# A minibinder against a Nitrososphaera flavodoxin-like protein

The starting design is a 64-residue minibinder whose second and third helices lie against a flavodoxin-like domain-containing protein from Nitrososphaera. All structures and effects on binding here are computed predictions, not measurements.

Target sequence: MKAIVLFDTLFGNTEKIAHSVTKGLQKAGVEAECVNIRAANVEKLHEYDLLALGAPTQYFTASKSMKDFLDRMVELDLKGRCSFAFDTKLDSFMAGSGAKFIEKRLRESGLDIIRKRGSALVIGQKQKEAKKDTLSNATGKVVLKEGMENQFEAIGEELGELLQTSKRKVVGV

Starting design: GYLARYNAIEQEYKEAGGDPDRTAAVMASLRQLMADIDADDDITDDQFEAQVRIKSLALYILSQ

Modelled complex:
């Protein structure tokens, strides 16, 4: 069983979450790698049983680079492979969800969503330093809220368990 | 749909006239509407327009 965790990132937070997911997958015994979409070889995506995709949420949706990557994935025959969508988003009800967009596009491309999309929360660097809930959370550098890496490592472990259970049912009849 | 729900919430905000409890209820309604949009697996222009307006009103209220 092979998995790839594909990410786009602006401040490094989505990359940290992607690494956490990858670690969780590896703990579950899945051969997993973590790759920035800018370095991904789209011609080799068919080699993976699970594709996990993550991007920062920007203006209620996924990043432009992730949207373009998803468009290229439509050209590939990935139908029936397992998938999972995630994002990083401001700890604010106003943020929207890039993972929602990613998940919809994965479904439209025929991939199986084996676990509901996930969101890792980010906060402003000044907000974290001040330990305040402020209006500055939409600008400047953002960092992960405490506990998000641990949460997504646990999600990665769950994905690995789901992947192995799903594939055994298909093969084992 | 979602935009119509937003419009009802905006109207309540206008009628609240600065009352703290009613304004807090308006914020709770904006939060719930955004949560409902986020949970909806569909993606529509109605959702996007509502999200823009929710954010705009919420930021205005918070700046008061």

Binder M27, R31, M34, F48, Q51, K55, A58 and L59 cover a hydrophobic patch formed by target loop residues F60, F93 and M94. The end of helix 2 and the following loop meet a basic edge made of target K89, K100, K104 and R117. Each trial changes the binder and is compared with the template, the best design so far.

## Helix 3 and the hydrophobic patch

Trial 1 makes Q51K, V52M and L59E, which according to the structural model greatly decrease binding. In the template, Q51 rests on target F60, V52 grazes it, and L59 lies against target M94. The variant has no reliable placement, perhaps because two new charges face nonpolar surface. The template stays.

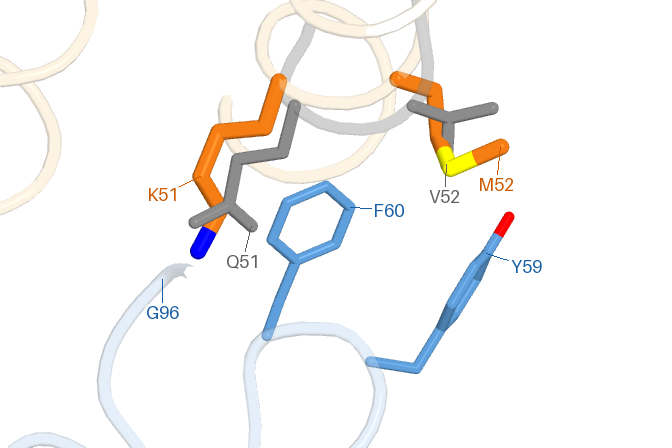
Q51K and V52M near target Y59 and F60, with old side chains gray, new ones orange and target residues blue. Dashes in these pictures mark polar contacts in a single prediction; the text counts only contacts that most of the models share.

In trial 2, T23I, A58G and L62E are predicted to boost affinity. Glycine gives up alanine's packing against target F93 and M94, position 62 still only brushes that methionine, and position 23 has no steady contact. Binder D38 switches its salt bridge from target K89 to R117, while binder D41 loses both its bridge to that arginine and an unfavorable approach to target E103. These shifts do not clearly explain the gain. The variant becomes the template.

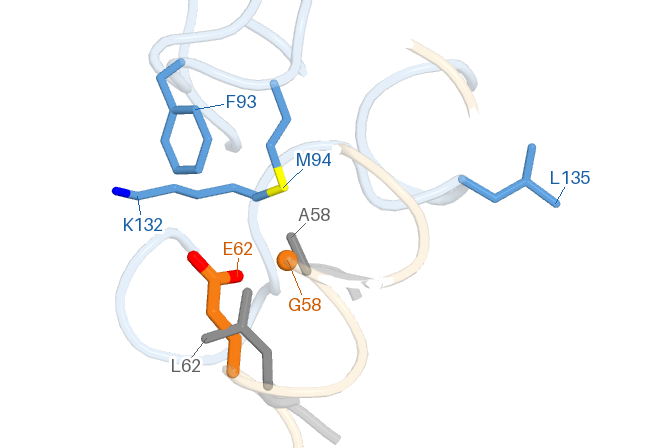
A58G and L62E near target F93, M94, K132 and L135.

## The connecting loop and the basic edge

Trial 3 pairs D38L with D42E, and the computed verdict is destabilizing for binding. Leucine loses the salt bridge to target R117 but keeps the backbone hydrogen bond and settles against target G96. The longer E42 reaches target K104 for a salt bridge. Binder D41 again bridges to target R117 and nears the like charge of target E103. Neither change is kept.

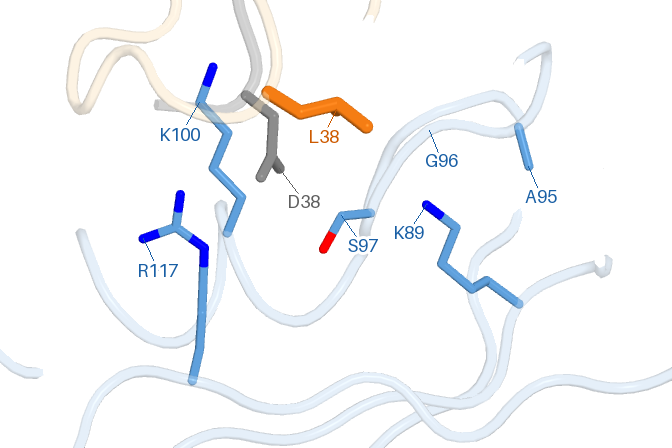
D38L near target K89, G96 and R117.

Trial 4, the D38L and A39E mutant, is classed as affinity-reducing in the prediction. L38 makes the same trade of charge pairing for packing. Where A39 only grazed target R117, glutamate forms a salt bridge with target K116. Despite that added pairing, the template stays.

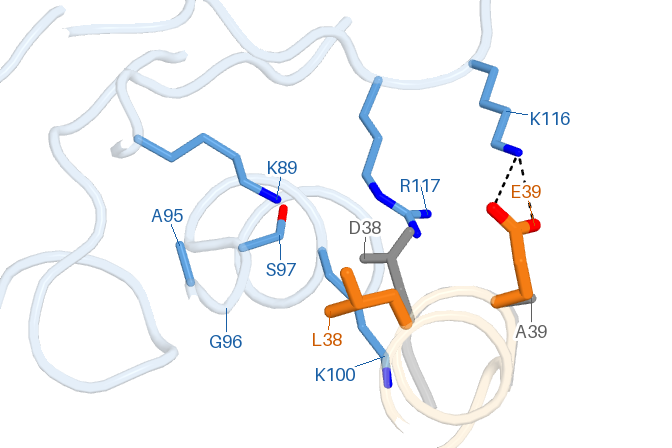
D38L and A39E near target G96, K116 and R117.

Trial 5 combines D38L, A39E and D42E, and is expected to bind less avidly than the template. The glutamates bridge to target K116 and K104, L38 meets target G96, and binder V52 closes on target F60. The lost D38 salt bridge is common to these three variants, but none isolates its effect. The changes are dropped.

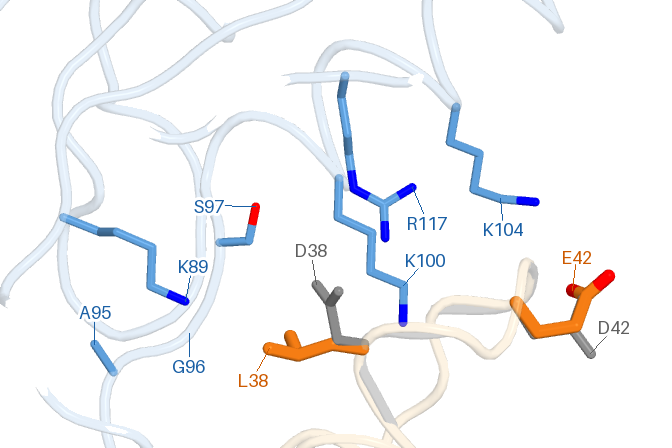
D38L and D42E near target G96, K104 and R117.

Trial 6 makes D42E and Y60K, which increase binding according to the model. E42 keeps the backbone hydrogen bond to target K100 and adds the salt bridge to target K104, plausibly thanks to its extra methylene. Binder position 60 has no steady target contact before or after, although it may still contribute. Both changes enter the template.

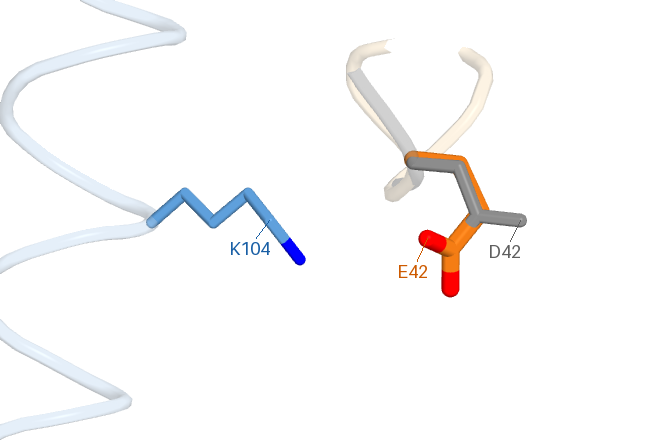
D42E beside target K104.

In trial 7, D38G, D41L and K55A are predicted to compromise affinity severely. The template's D38 pairs with target R117, D41 skims target K104, and K55 lies across target F60 and M94. No dependable pose emerges, and the variant is dropped. Alanine lacks lysine's long aliphatic stem and glycine may loosen helix 2, so either could be responsible.

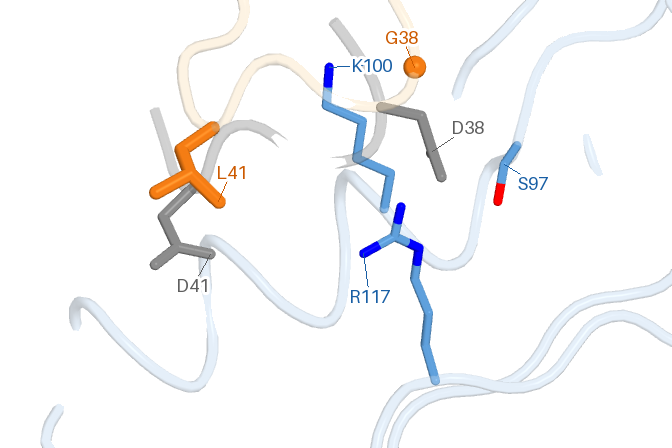
D38G and D41L near target S97, K100 and R117.

Trial 8 pairs A25V with D38L, and the computed verdict is neutral for binding. Position 25 makes no lasting contact either way. L38 again exchanges the salt bridge to target R117 for packing against target G96, and binder V52 gains contact with target F60. Gains and losses may balance in this background. The template is unchanged.

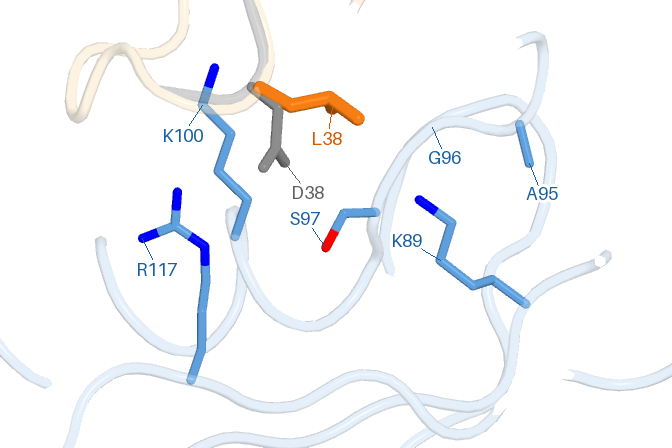
D38L beside target G96, S97 and R117.

Trial 9, the D41L and E62Q mutant, is predicted to be affinity-neutral. L41 skims target K104, as aspartate did, and now target R107 too. Q62 remains at the fringe of target M94. Such light contacts suggest that neither acidic group matters much to the interface. The template stays.

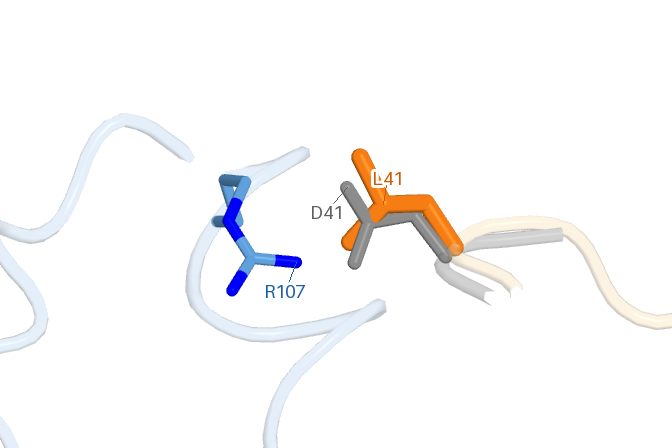
D41L beside target R107.

## Where helices 2 and 3 meet the target

Trial 10 carries M34F and Q51M, and is expected to bind far less avidly than the template. F34 keeps methionine's contacts with target F60, F93 and M94 and adds target G96, while M51 stays on target F60. Binder D41 replaces D38 in the bridge to target R117 and approaches target E103, and binder L59 gains target L135. The rigid ring may disturb the fit, or glutamine's polar tip may be missed. Neither change is kept.

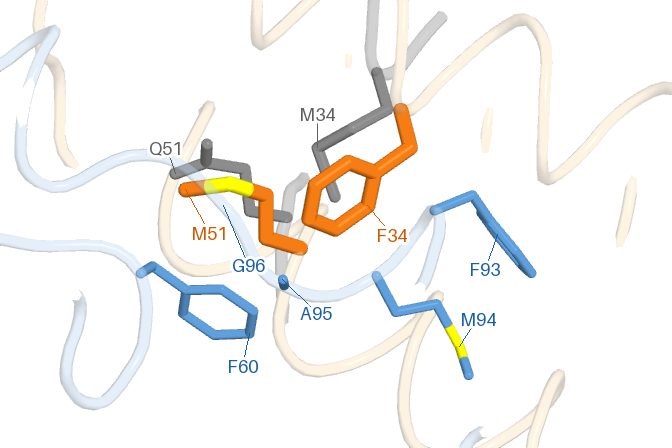
M34F and Q51M near target F60, F93, M94 and G96.

Trial 11 makes D38L, A39E and D46E, which increase modelled binding. L38 trades the salt bridge to target R117 for packing against target G96, E39 pairs with target K116, and binder V52 settles on target F60. Position 46 has no steady contact with either side chain. D38L and A39E lowered predicted binding in trial 4, so the presence of E42, K60 and E46 seems to matter, though the contacts do not show how. All three changes enter the template.

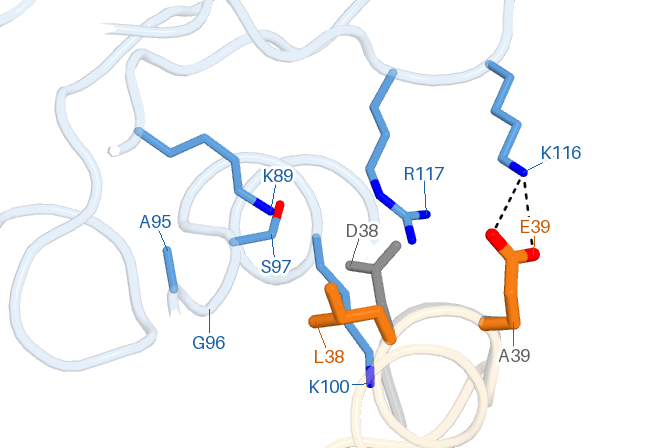
D38L and A39E beside target G96, K116 and R117.

In trial 12, V52I, K55S and E62M sharply compromise predicted affinity. I52 extends from target F60 to target Y59, and M62 turns a glancing contact with target M94 into packing. S55 retains target F60 but loses target M94. The added nonpolar contacts apparently cannot replace a side chain spanning both residues. The template stays.

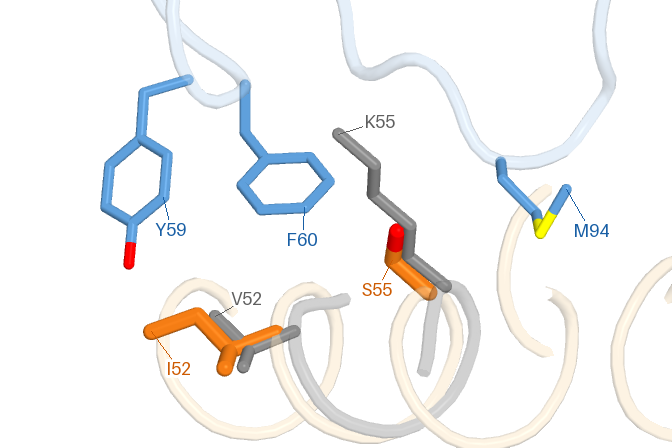
K55S and V52I near target Y59, F60 and M94.

Trial 13 combines M27L, K55R and E62I, with a computed verdict of destabilizing for binding. R55 keeps lysine's contacts and adds target L135, and I62 moves closer to target M94. However, L27 only grazes target F93, where methionine packed, and binder M34 loses that ring too. Poorer coverage of the ring is a plausible cause. The changes are dropped.

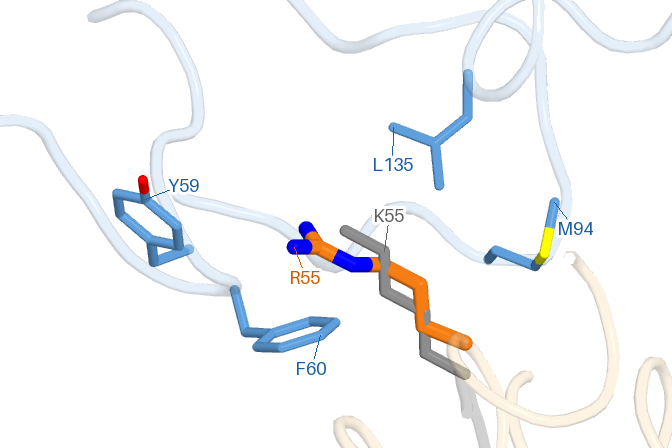
K55R near target Y59, F60, M94 and L135.

Trial 14, the E42I and L59F mutant, is classed as strongly affinity-reducing by the model. Isoleucine keeps the backbone hydrogen bond to target K100 but cannot form the salt bridge to target K104. F59, though larger than leucine, scarcely reaches target M94. Either loss could account for the result, and the template stays.

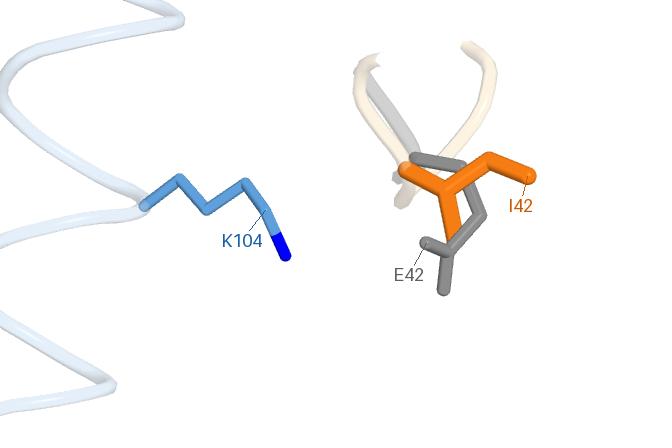
E42I beside target K104.

Trial 15 carries L30D and R31M, and is expected to bind much less avidly than the template. Both original side chains lie against target F93, and the variant cannot be placed with confidence. A carboxylate probably suits this aromatic surface poorly, though the loss of arginine may also count. Neither change is kept.

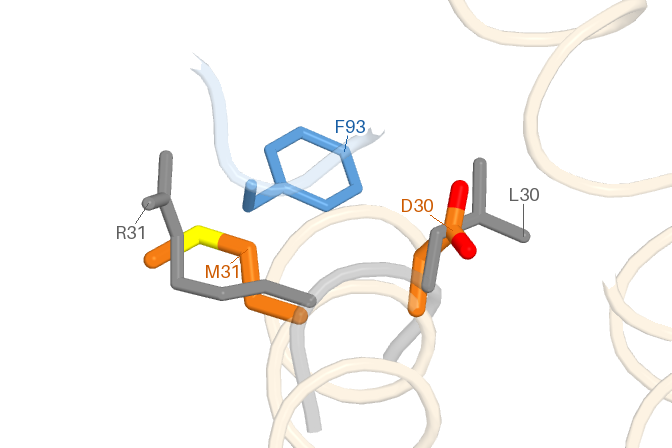
R31M and L30D near target F93, with the variant laid onto the template's pose.

Trial 16 makes R31K and Q51L, which according to the model greatly decrease binding. In the template these positions cover target F93 and F60, respectively, whereas the variant finds no convincing pose. Lysine preserves the charge and leucine is more hydrophobic, so shape may matter more here than either property. The template stays.

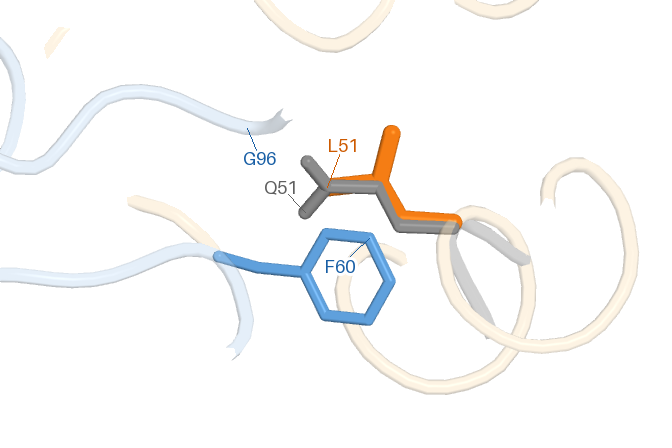
Q51L near target F60 and G96, with the variant laid onto the template's pose.

In trial 17, M34L, K55V and L59W are predicted to compromise affinity heavily. All three original residues contact target M94, with M34 also on target F93 and K55 on target F60. The variant's placement is uncertain, and it is dropped. Shorter branched chains and a bulky indole may fit poorly around the target methionine.

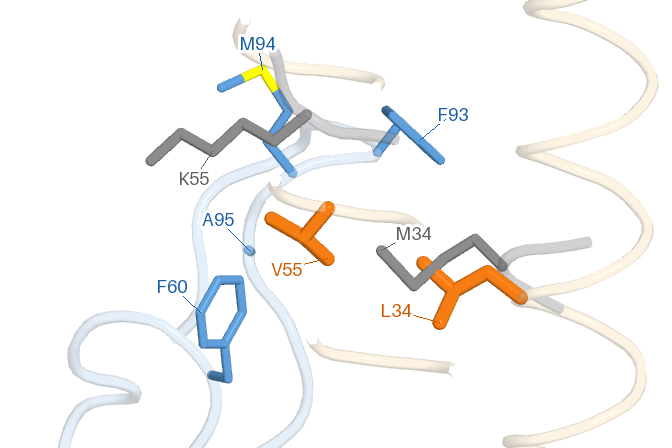
M34L and K55V near target F60, F93 and M94.

## Helix 2 and its turn into the loop

Trial 18 pairs I37K with I43L, and the computed verdict is strongly destabilizing for binding. The template's I37 makes a backbone hydrogen bond to target K100, and I43 nestles against target K100, F101 and K104. The variant has no trustworthy pose. A new positive charge may be repelled by this basic edge, or leucine's different branching may unsettle the loop. The template stays.

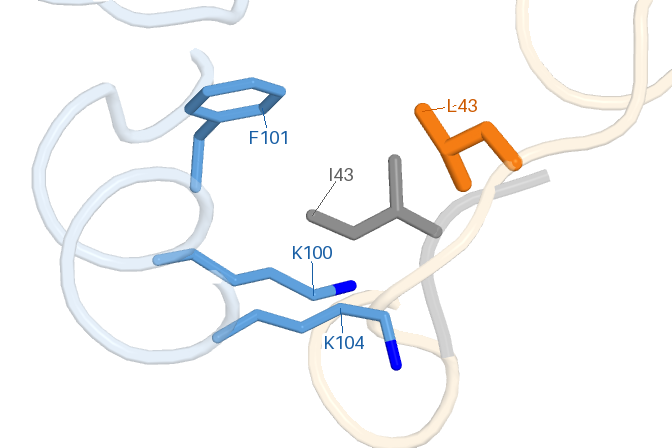
I43L near target K100, F101 and K104, with the variant laid onto the template's pose.

Trial 19, the R31K and L38D mutant, is predicted to be affinity-reducing. K31 still lies on target F93. D38 keeps leucine's contacts with target G96 and R117 and adds a salt bridge to target K89. Binder M34 gains target F60 as binder V52 loses it, and binder D41 nears the like charge of target E103. These shifts may outweigh the new bridge, and neither change is kept.

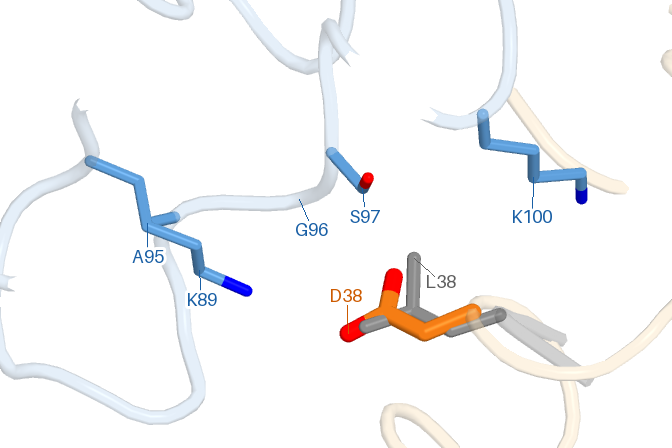
L38D near target K89, G96 and K100.

## The whole interface

The best design is the trial 11 variant, which is predicted to bind far better than the start and has a confidently modelled interface. It carries T23I, D38L, A39E, D42E, D46E, A58G, Y60K and L62E.

Final design: GYLARYNAIEQEYKEAGGDPDRIAAVMASLRQLMADILEDDEITDEQFEAQVRIKSLGLKIESQ

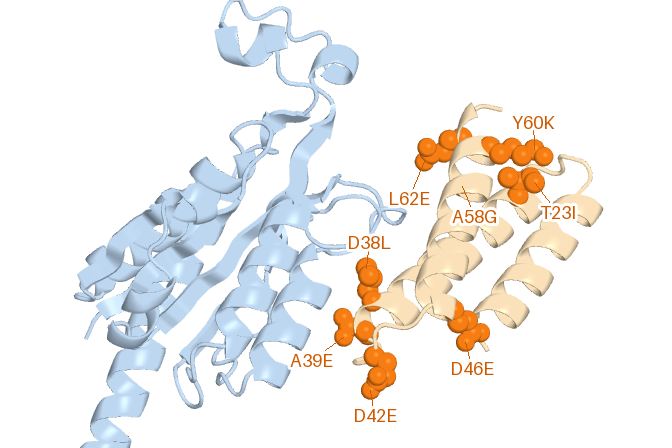
The final complex, with the target pale blue, the binder pale orange and side chains that differ from the start as orange spheres.

Every trial combines changes, so preferences at single positions are inferences. On the hydrophobic patch, the predictions favor aliphatic side chains and the long stems of polar ones. Binder M27, L30, R31 and M34 surround target F93. Binder F48, Q51, V52 and K55 cover target F60, and binder M34, K55 and L59 enclose target M94.

At the basic edge, the predictions favor backbone hydrogen bonds from binder positions 37, 40 and 42 to target K100, with isoleucine at 43 packed alongside. Glutamates at 39 and 42 reach target K116 and K104. Leucine at 38 fits against target G96, but its value appears to depend on the surrounding sequence.

The predictions argue against acidic residues at binder positions 30 and 59, lysine at 37, short side chains at 55, aromatic bulk at 34 and 59, and replacing R31 or Q51. They favor preserving the close fit around target F60, F93 and M94 over simply adding contacts.